Mutating a nanobody against a Vibrio parahaemolyticus DUF4116 protein

The target is a DUF4116 domain-containing protein from Vibrio parahaemolyticus, possibly just one domain of it: MALNNSPAAASCIHEQLKKDISFAKDLISICPSALKYFPDSLIDNDEIVNHAIAQDKQMLQYASERLQKIVQNLI

The starting nanobody, numbered sequentially along the chain, is: QVQLQESGGGLVQPGGSLRLSCAASGRIYDDYAFSWFRQAPGKEREFVATATYSGRLQFYADSVQGRFTVSRDNAKNTVYLQMNSLKPEDTAVYYCAIKNINRPRREPDYWGQGTQVTVSS

This is the structural model for those sequences.
Amino acid sequence: MALNNSPAAASCIHEQLKKDISFAKDLISICPSALKYFPDSLIDNDEIVNHAIAQDKQMLQYASERLQKIVQNLI
Amino acid sequence: QVQLQESGGGLVQPGGSLRLSCAASGRIYDDYAFSWFRQAPGKEREFVATATYSGRLQFYADSVQGRFTVSRDNAKNTVYLQMNSLKPEDTAVYYCAIKNINRPRREPDYWGQGTQVTVSS
């Protein structure tokens, strides 16, 4: 899946995600794979990543390295 | 130093629910996580679920995803495993454990004694 249609629209979506964590969680609820396109601050966010992997645990691969390591150390 | 005691196991019909408790004594540091494992007769112990100290990060084995939930009661120093839609395949001794989130180890630091869960018609 490629983000090559509108750079300005993609930037606007990223700004919306940074401003509203509830919006980010709603988007993840609809489509967990959206996590792969989230800004760096959100893929390192425990709550956002937890929400994504609760729906599809394969989404862990798109989380930050820090969060991937924590889960790997626990299983 | 830390002692873990599970309770709440028992016999339940398929489709039923149980809530396991794990009471901890001693000091639990915030860089630890609470985990549940299970072992059926003749099988190796397997991971079930884990939650970090804050509870903000949780992870579940595929076989229990969507049916089991980990939670914590800070006031009672107790971790819970809510088990819904139980299947005969969930029959096992369930163990509570705690482990440091920053150390790559195969064994948790502390284990409970286990509680038997039997799912049978």

Every structure and outcome here is computed rather than measured, with effects on binding judged from models of the complex.

For this binder, L57F in CDR2 is predicted to be about binding-neutral. The leucine rests against target N50, I70 and V71, and the larger ring keeps these while reaching D46, V49, I53, L60 and L67. Binder T52 and S54 also gain hydrogen bonds to target D46. However, binder A33 comes away from target L74, and binder I101 loses its backbone hydrogen bond to target N73. Gains on one side seem to be paid for on the other, and the starting design remains the reference.

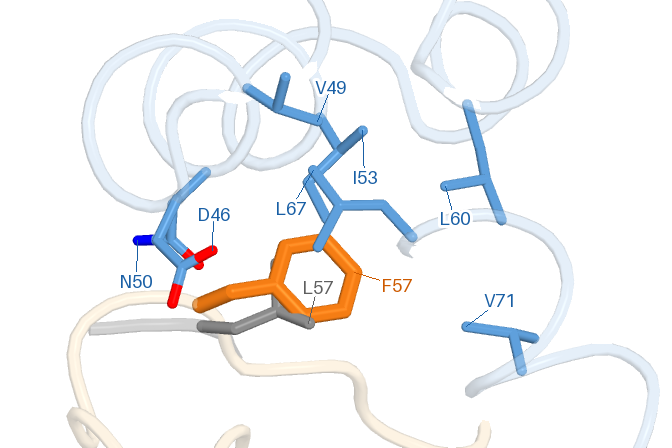
L57F beside target D46, V49, N50, I53, L60, L67 and V71, with the old side chain in gray, the new one in orange and target residues in blue. Dashes in these pictures mark polar contacts in a single prediction; the text counts only contacts that most of the models share.

The next variant combines R56Q and F59K, both in CDR2, and the predicted verdict is strongly destabilizing for binding. The model cannot place it reliably on the target. Binder R56 only grazes target D46, E47 and N50, whereas F59 lies against target K57, V71 and I75. I suspect the lysine, which puts a positive charge beside two hydrophobic residues and another lysine, though the pair cannot be separated.

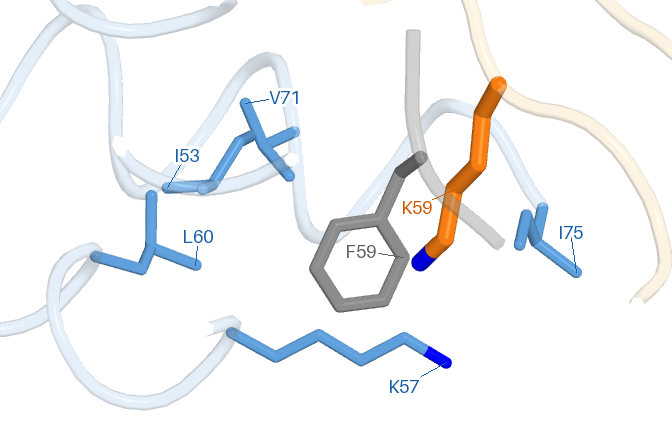
F59K with target I53, K57, L60, V71 and I75.

If I had to sum up the prediction for S35P with T50I in a word, it'd be worse. No dependable pose emerges. Binder S35 in CDR1 just brushes target L74, and binder T50 in CDR2 sits against it. Isoleucine ought to suit a leucine neighbour chemically, but it may be too large here, or the proline may disturb the strand that carries it.

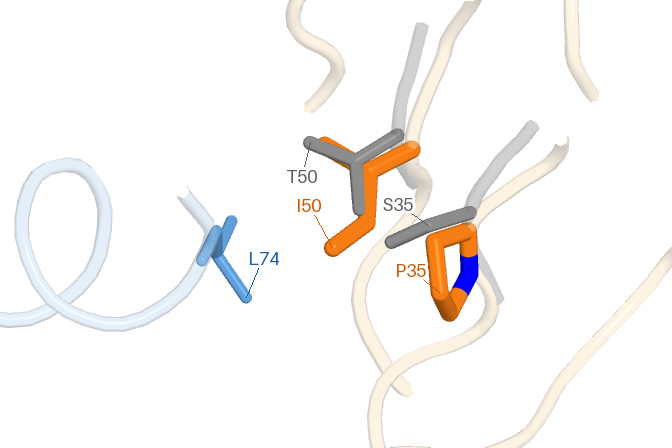
T50I and S35P around target L74.

For I101L in CDR3, the computed call is binding much weakened relative to the reference, with no convincing pose. The isoleucine contacts target I70 and L74 while its backbone hydrogen-bonds to target N73. Leucine is the same size and similarly hydrophobic, so this single mutation points to shape. Branching at the beta carbon probably helps the side chain fit the helix, or holds the backbone in position for that bond.

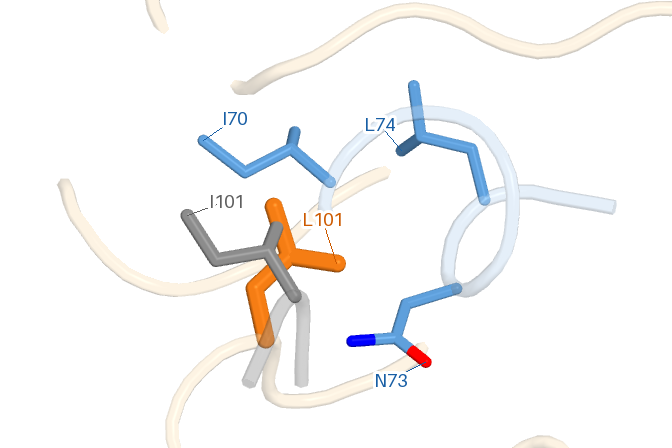
I101L against target I70, N73 and L74.

For the A33S and R103H variant, predicted affinity falls steeply, and the binder's placement becomes uncertain. A33 in CDR1 presents a methyl group to target L74, while R103 in CDR3 makes only glancing contact with target N73. A hydroxyl pressed against leucine could be hard to satisfy, but the histidine may share the blame.

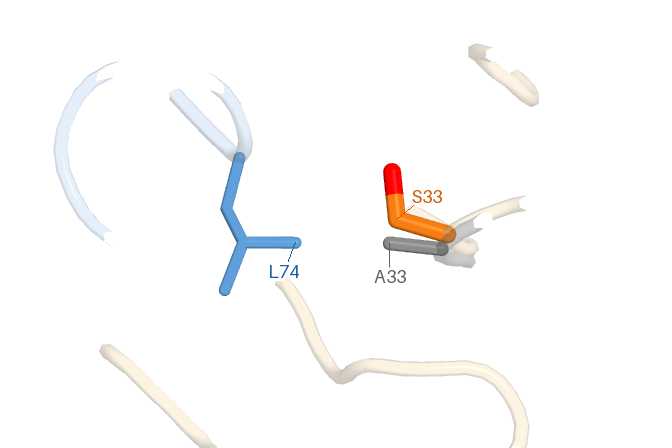
A33S next to target L74.

Together, L57T and N100V are predicted to hinder binding severely, leaving no trustworthy pose. Threonine is shorter and more polar than binder L57, and would probably cover target I70 and V71 poorly. Binder N100 has no persistent target contact, so any effect of the valine may come through the shape of CDR3.

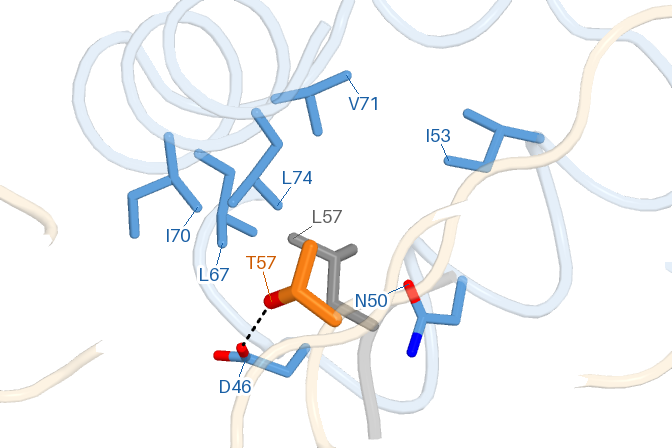
L57T with target D46, N50, I53, L67, I70, V71 and L74.

With G55M in CDR2 and N102Y in CDR3, the modelled verdict is stabilizing for binding. Neither glycine nor methionine at binder position 55 holds a lasting contact, and the tyrosine only skims target N73, as the asparagine did. The one gain is that binder R56 now leans on target E47. The contacts do not really explain the result or favor either mutation. Both are carried forward in the new reference.

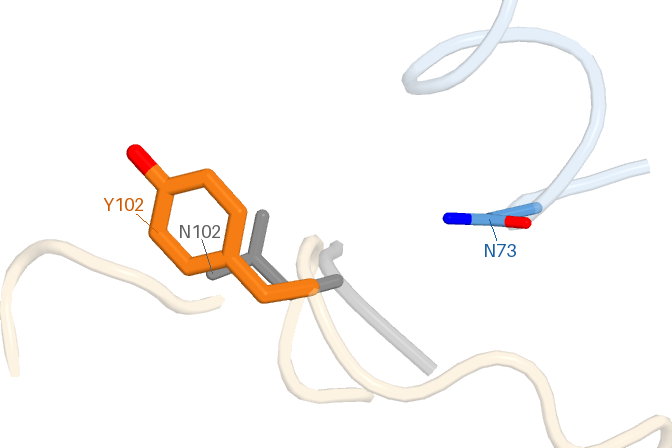
N102Y near target N73.

In short, the prediction for A33W with R56H is much worse, and the model finds no settled arrangement. Tryptophan is probably too bulky for the space between binder position 33 and target L74. Histidine also shortens the side chain that reached target E47 and removes most of its positive charge, so there are two plausible causes.

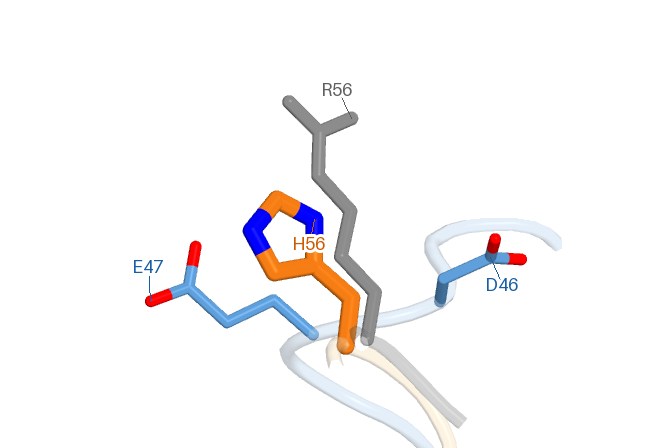
R56H near target D46 and E47.

For F59L with R105S, the computed call is improved binding relative to the reference. Binder L59 retains target V71 and I75 and trades K57 for I53, giving an aliphatic side chain an aliphatic set of partners. In CDR3, the serine is as marginal to target N73 as the arginine was. Elsewhere, binder L57 shifts from target I70 and V71 toward D46, binder R103 gains a backbone hydrogen bond to target N73, and binder Q65 loses its bond to the backbone of target A54. The leucine is the more obvious explanation, but it is not isolated. This variant becomes the reference.

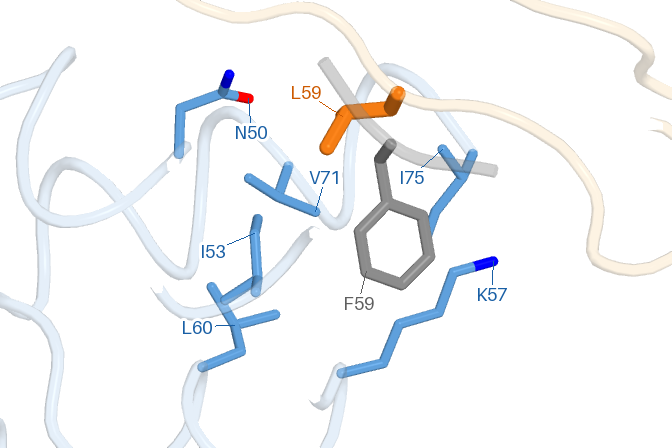
F59L among target N50, I53, K57, L60, V71 and I75.

With L57H and R103H, expected affinity drops sharply, and no reliable pose remains. Binder L57 now lies on target D46 and N50, still close to a hydrophobic stretch that may suit a polar ring badly. The bond from binder R103 to target N73 uses the backbone, so histidine could keep it in principle, provided the loop holds its shape.

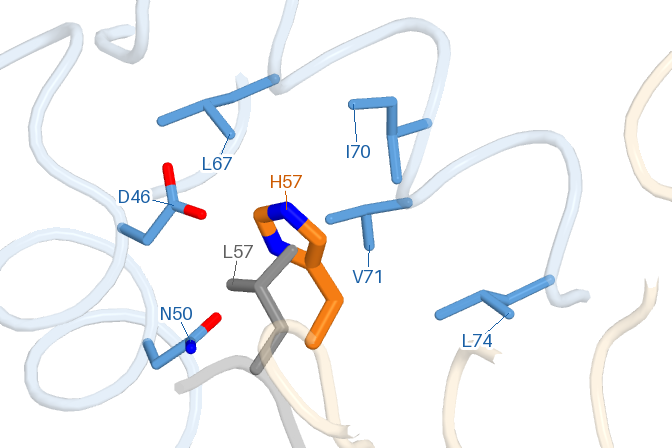
L57H with target D46, N50, L67, I70, V71 and L74.

The pair L57I and R106A is predicted to hinder binding. Isoleucine keeps the leucine's contacts with target D46 and N50. Binder R106 in CDR3, however, rests on target I75 and hydrogen-bonds to its backbone, and alanine does neither. Binder I101 also slips off target L74. Binder L59 picks up that leucine and binder K99 gains a bond to the backbone of target N73, apparently without making up the difference. Losing the arginine is the likeliest cost, although the branching at position 57 could matter too.

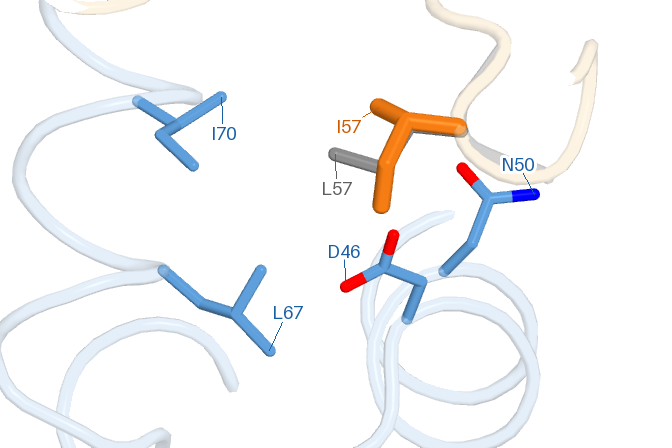
L57I beside target D46, N50, L67 and I70.

For T52V with L59F, the predicted verdict is destabilizing for binding. Binder T52 in CDR2 lightly touches target L74, and valine makes no sustained contact. The restored phenylalanine swaps target I53 for K57 again. Binder R56 gains a salt bridge to target E47 but stops packing against it and D46, binder L57 moves from target D46 back to V71, and binder K99 meets target L74. This fits a preference for leucine at position 59, with the valine as a confounder.

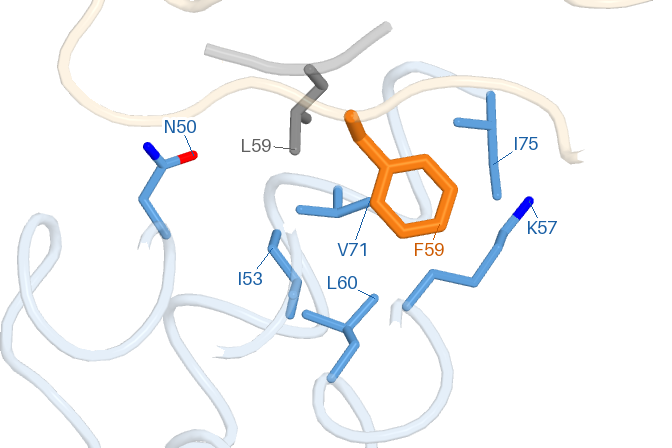
L59F among target N50, I53, K57, L60, V71 and I75.

My summary of the prediction for A33R with S105D is far worse. The complex has no well-defined pose. Arginine brings bulk and charge to the spot where binder A33 meets target L74, which looks a poor match. The aspartate adds a negative charge to CDR3 at a position only loosely touching target N73, and its share is unknown.

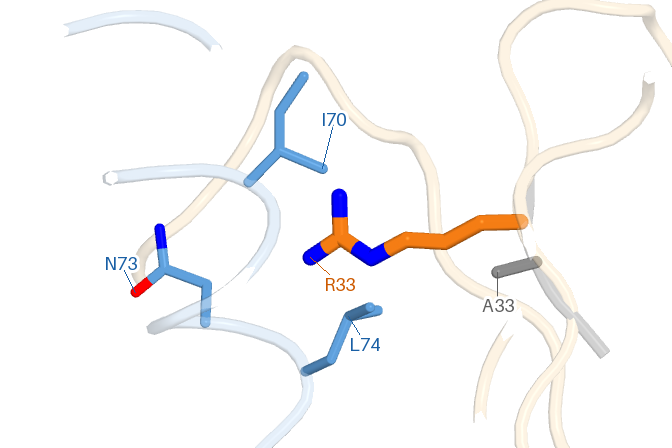
A33R with target I70, N73 and L74.

For T50P with S105I, the computed call is greatly weakened binding, again without a credible pose. Proline removes a backbone NH from the strand that holds binder T50 against target L74, and could distort it. That seems a likelier cause than an isoleucine at the fringe of the interface.

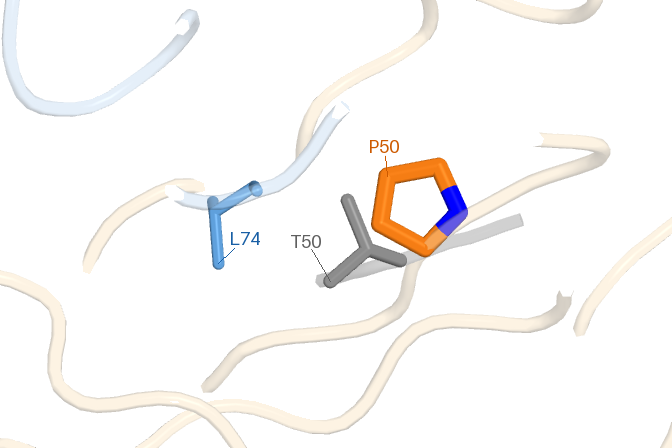
T50P next to target L74.

For the L57Q and R103K variant, predicted affinity falls a long way, and the model cannot dock it with confidence. Glutamine might seem suited to target D46 and N50, yet like threonine and histidine it makes binder position 57 more polar. Lysine keeps the charge of binder R103, which bonds to target N73 through its backbone. Every replacement of that arginine also accompanies a large predicted loss, so neither site is cleared.

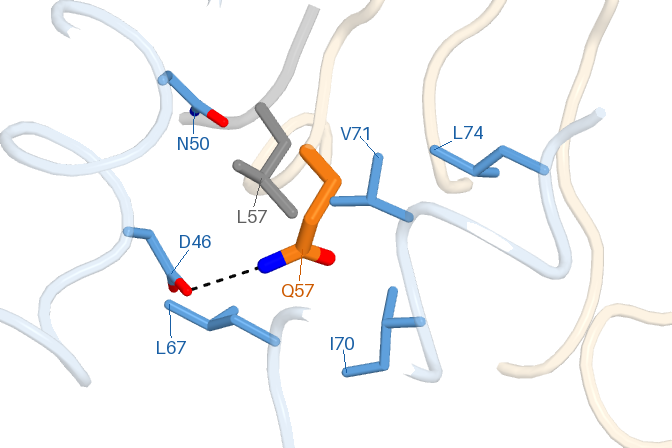
L57Q with target D46, N50, L67, I70, V71 and L74.

Combining A33P and T50N is predicted to hinder binding badly, with no secure pose. Both binder residues normally touch target L74. Proline constrains the backbone and asparagine brings a polar amide, so either could spoil the seat for that leucine.

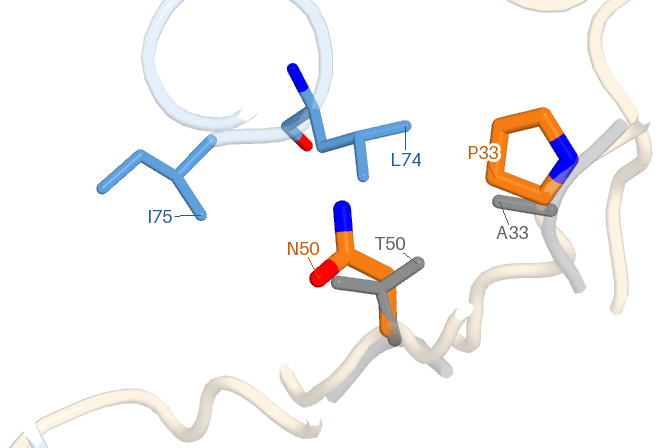
A33P and T50N, laid onto the earlier design's pose, with target L74 and I75.

With R56G and Q58I in CDR2, the modelled verdict is roughly neutral for binding. Where binder R56 lay against target D46 and E47, glycine leaves only faint contact with these and N50. Binder I58 preserves the glutamine's hydrogen bond to target N50, as a backbone interaction allows. The arginine therefore looks dispensable here, unless the isoleucine compensates for it. The reference is unchanged.

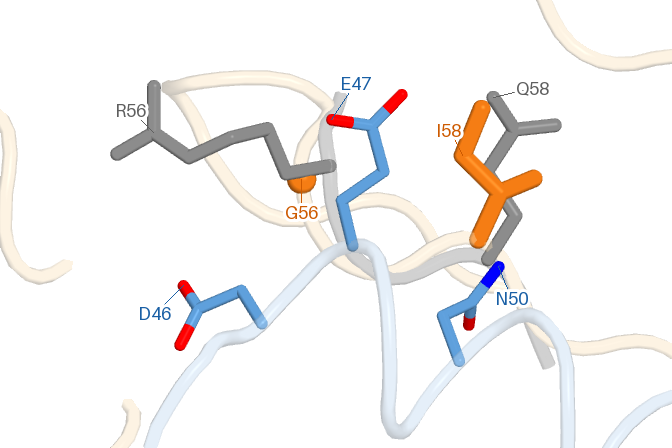
R56G and Q58I near target D46, E47 and N50.

In a word, the prediction for S54K in CDR2 is better. Neither serine nor lysine holds a steady contact with the target, but their neighbours gain some. Binder M55 settles onto target D46 and I70, and binder R56 forms a backbone hydrogen bond to target D46. The effect appears indirect, perhaps from a shift in the loop or from added positive charge in the region facing target D46 and E47. The mutation is kept.

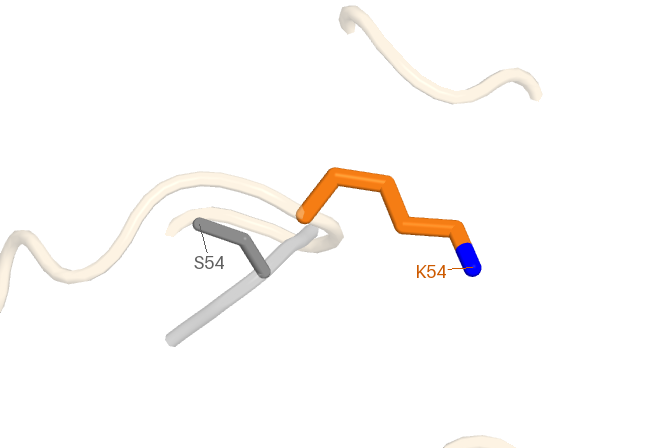
S54K, with no target residue close enough to be drawn.

The best design overall carries S54K, G55M, F59L, N102Y and R105S. Its predicted binding is far better than that of the start, although the modelled interface is only moderately confident. Its sequence is: QVQLQESGGGLVQPGGSLRLSCAASGRIYDDYAFSWFRQAPGKEREFVATATYKMRLQLYADSVQGRFTVSRDNAKNTVYLQMNSLKPEDTAVYYCAIKNIYRPSREPDYWGQGTQVTVSS

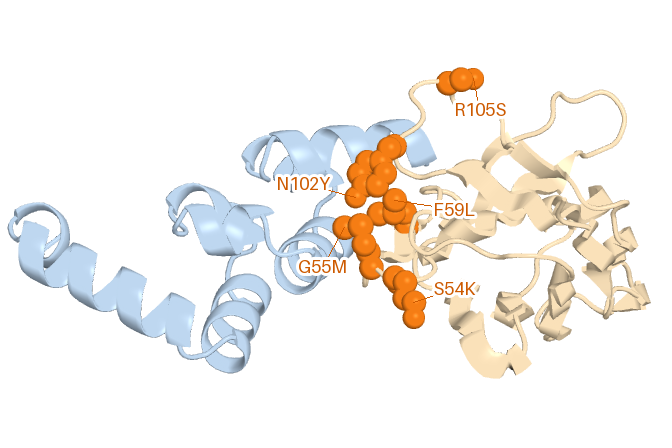
The whole final complex, with the target in pale blue, the binder in pale orange and the side chains that differ from the start as orange spheres.

What the predictions favor, above all, is a close hydrophobic fit around target I70, V71, L74 and I75. Binder A33, T50, L59 and I101 surround L74, M55 and Y102 join I101 on I70, and framework F47 meets I75. The models favor keeping the small A33 and T50, isoleucine over leucine at 101, and probably leucine at 59, where it also reaches target I53 and V71. Position 57 seems to want a sizeable nonpolar side chain, with leucine and phenylalanine about equal when compared directly.

Polar contacts line this patch. Binder R56 forms salt bridges with target D46 and E47, though it may not be essential, and binder D62 pairs with target K57. The backbones of binder R56, Q58, Y60 and I101 hydrogen-bond to the target at D46, N50, K57 and N73, and lysine at binder position 54 is favored even without a contact. The predictions argue against added bulk or polarity at 33, proline at 33, 35 or 50, polar residues at 57, lysine at 59, and casual replacement of R103 or R106. Most of these cautions come from paired mutations, so they are less certain than the preferences for I101 and K54.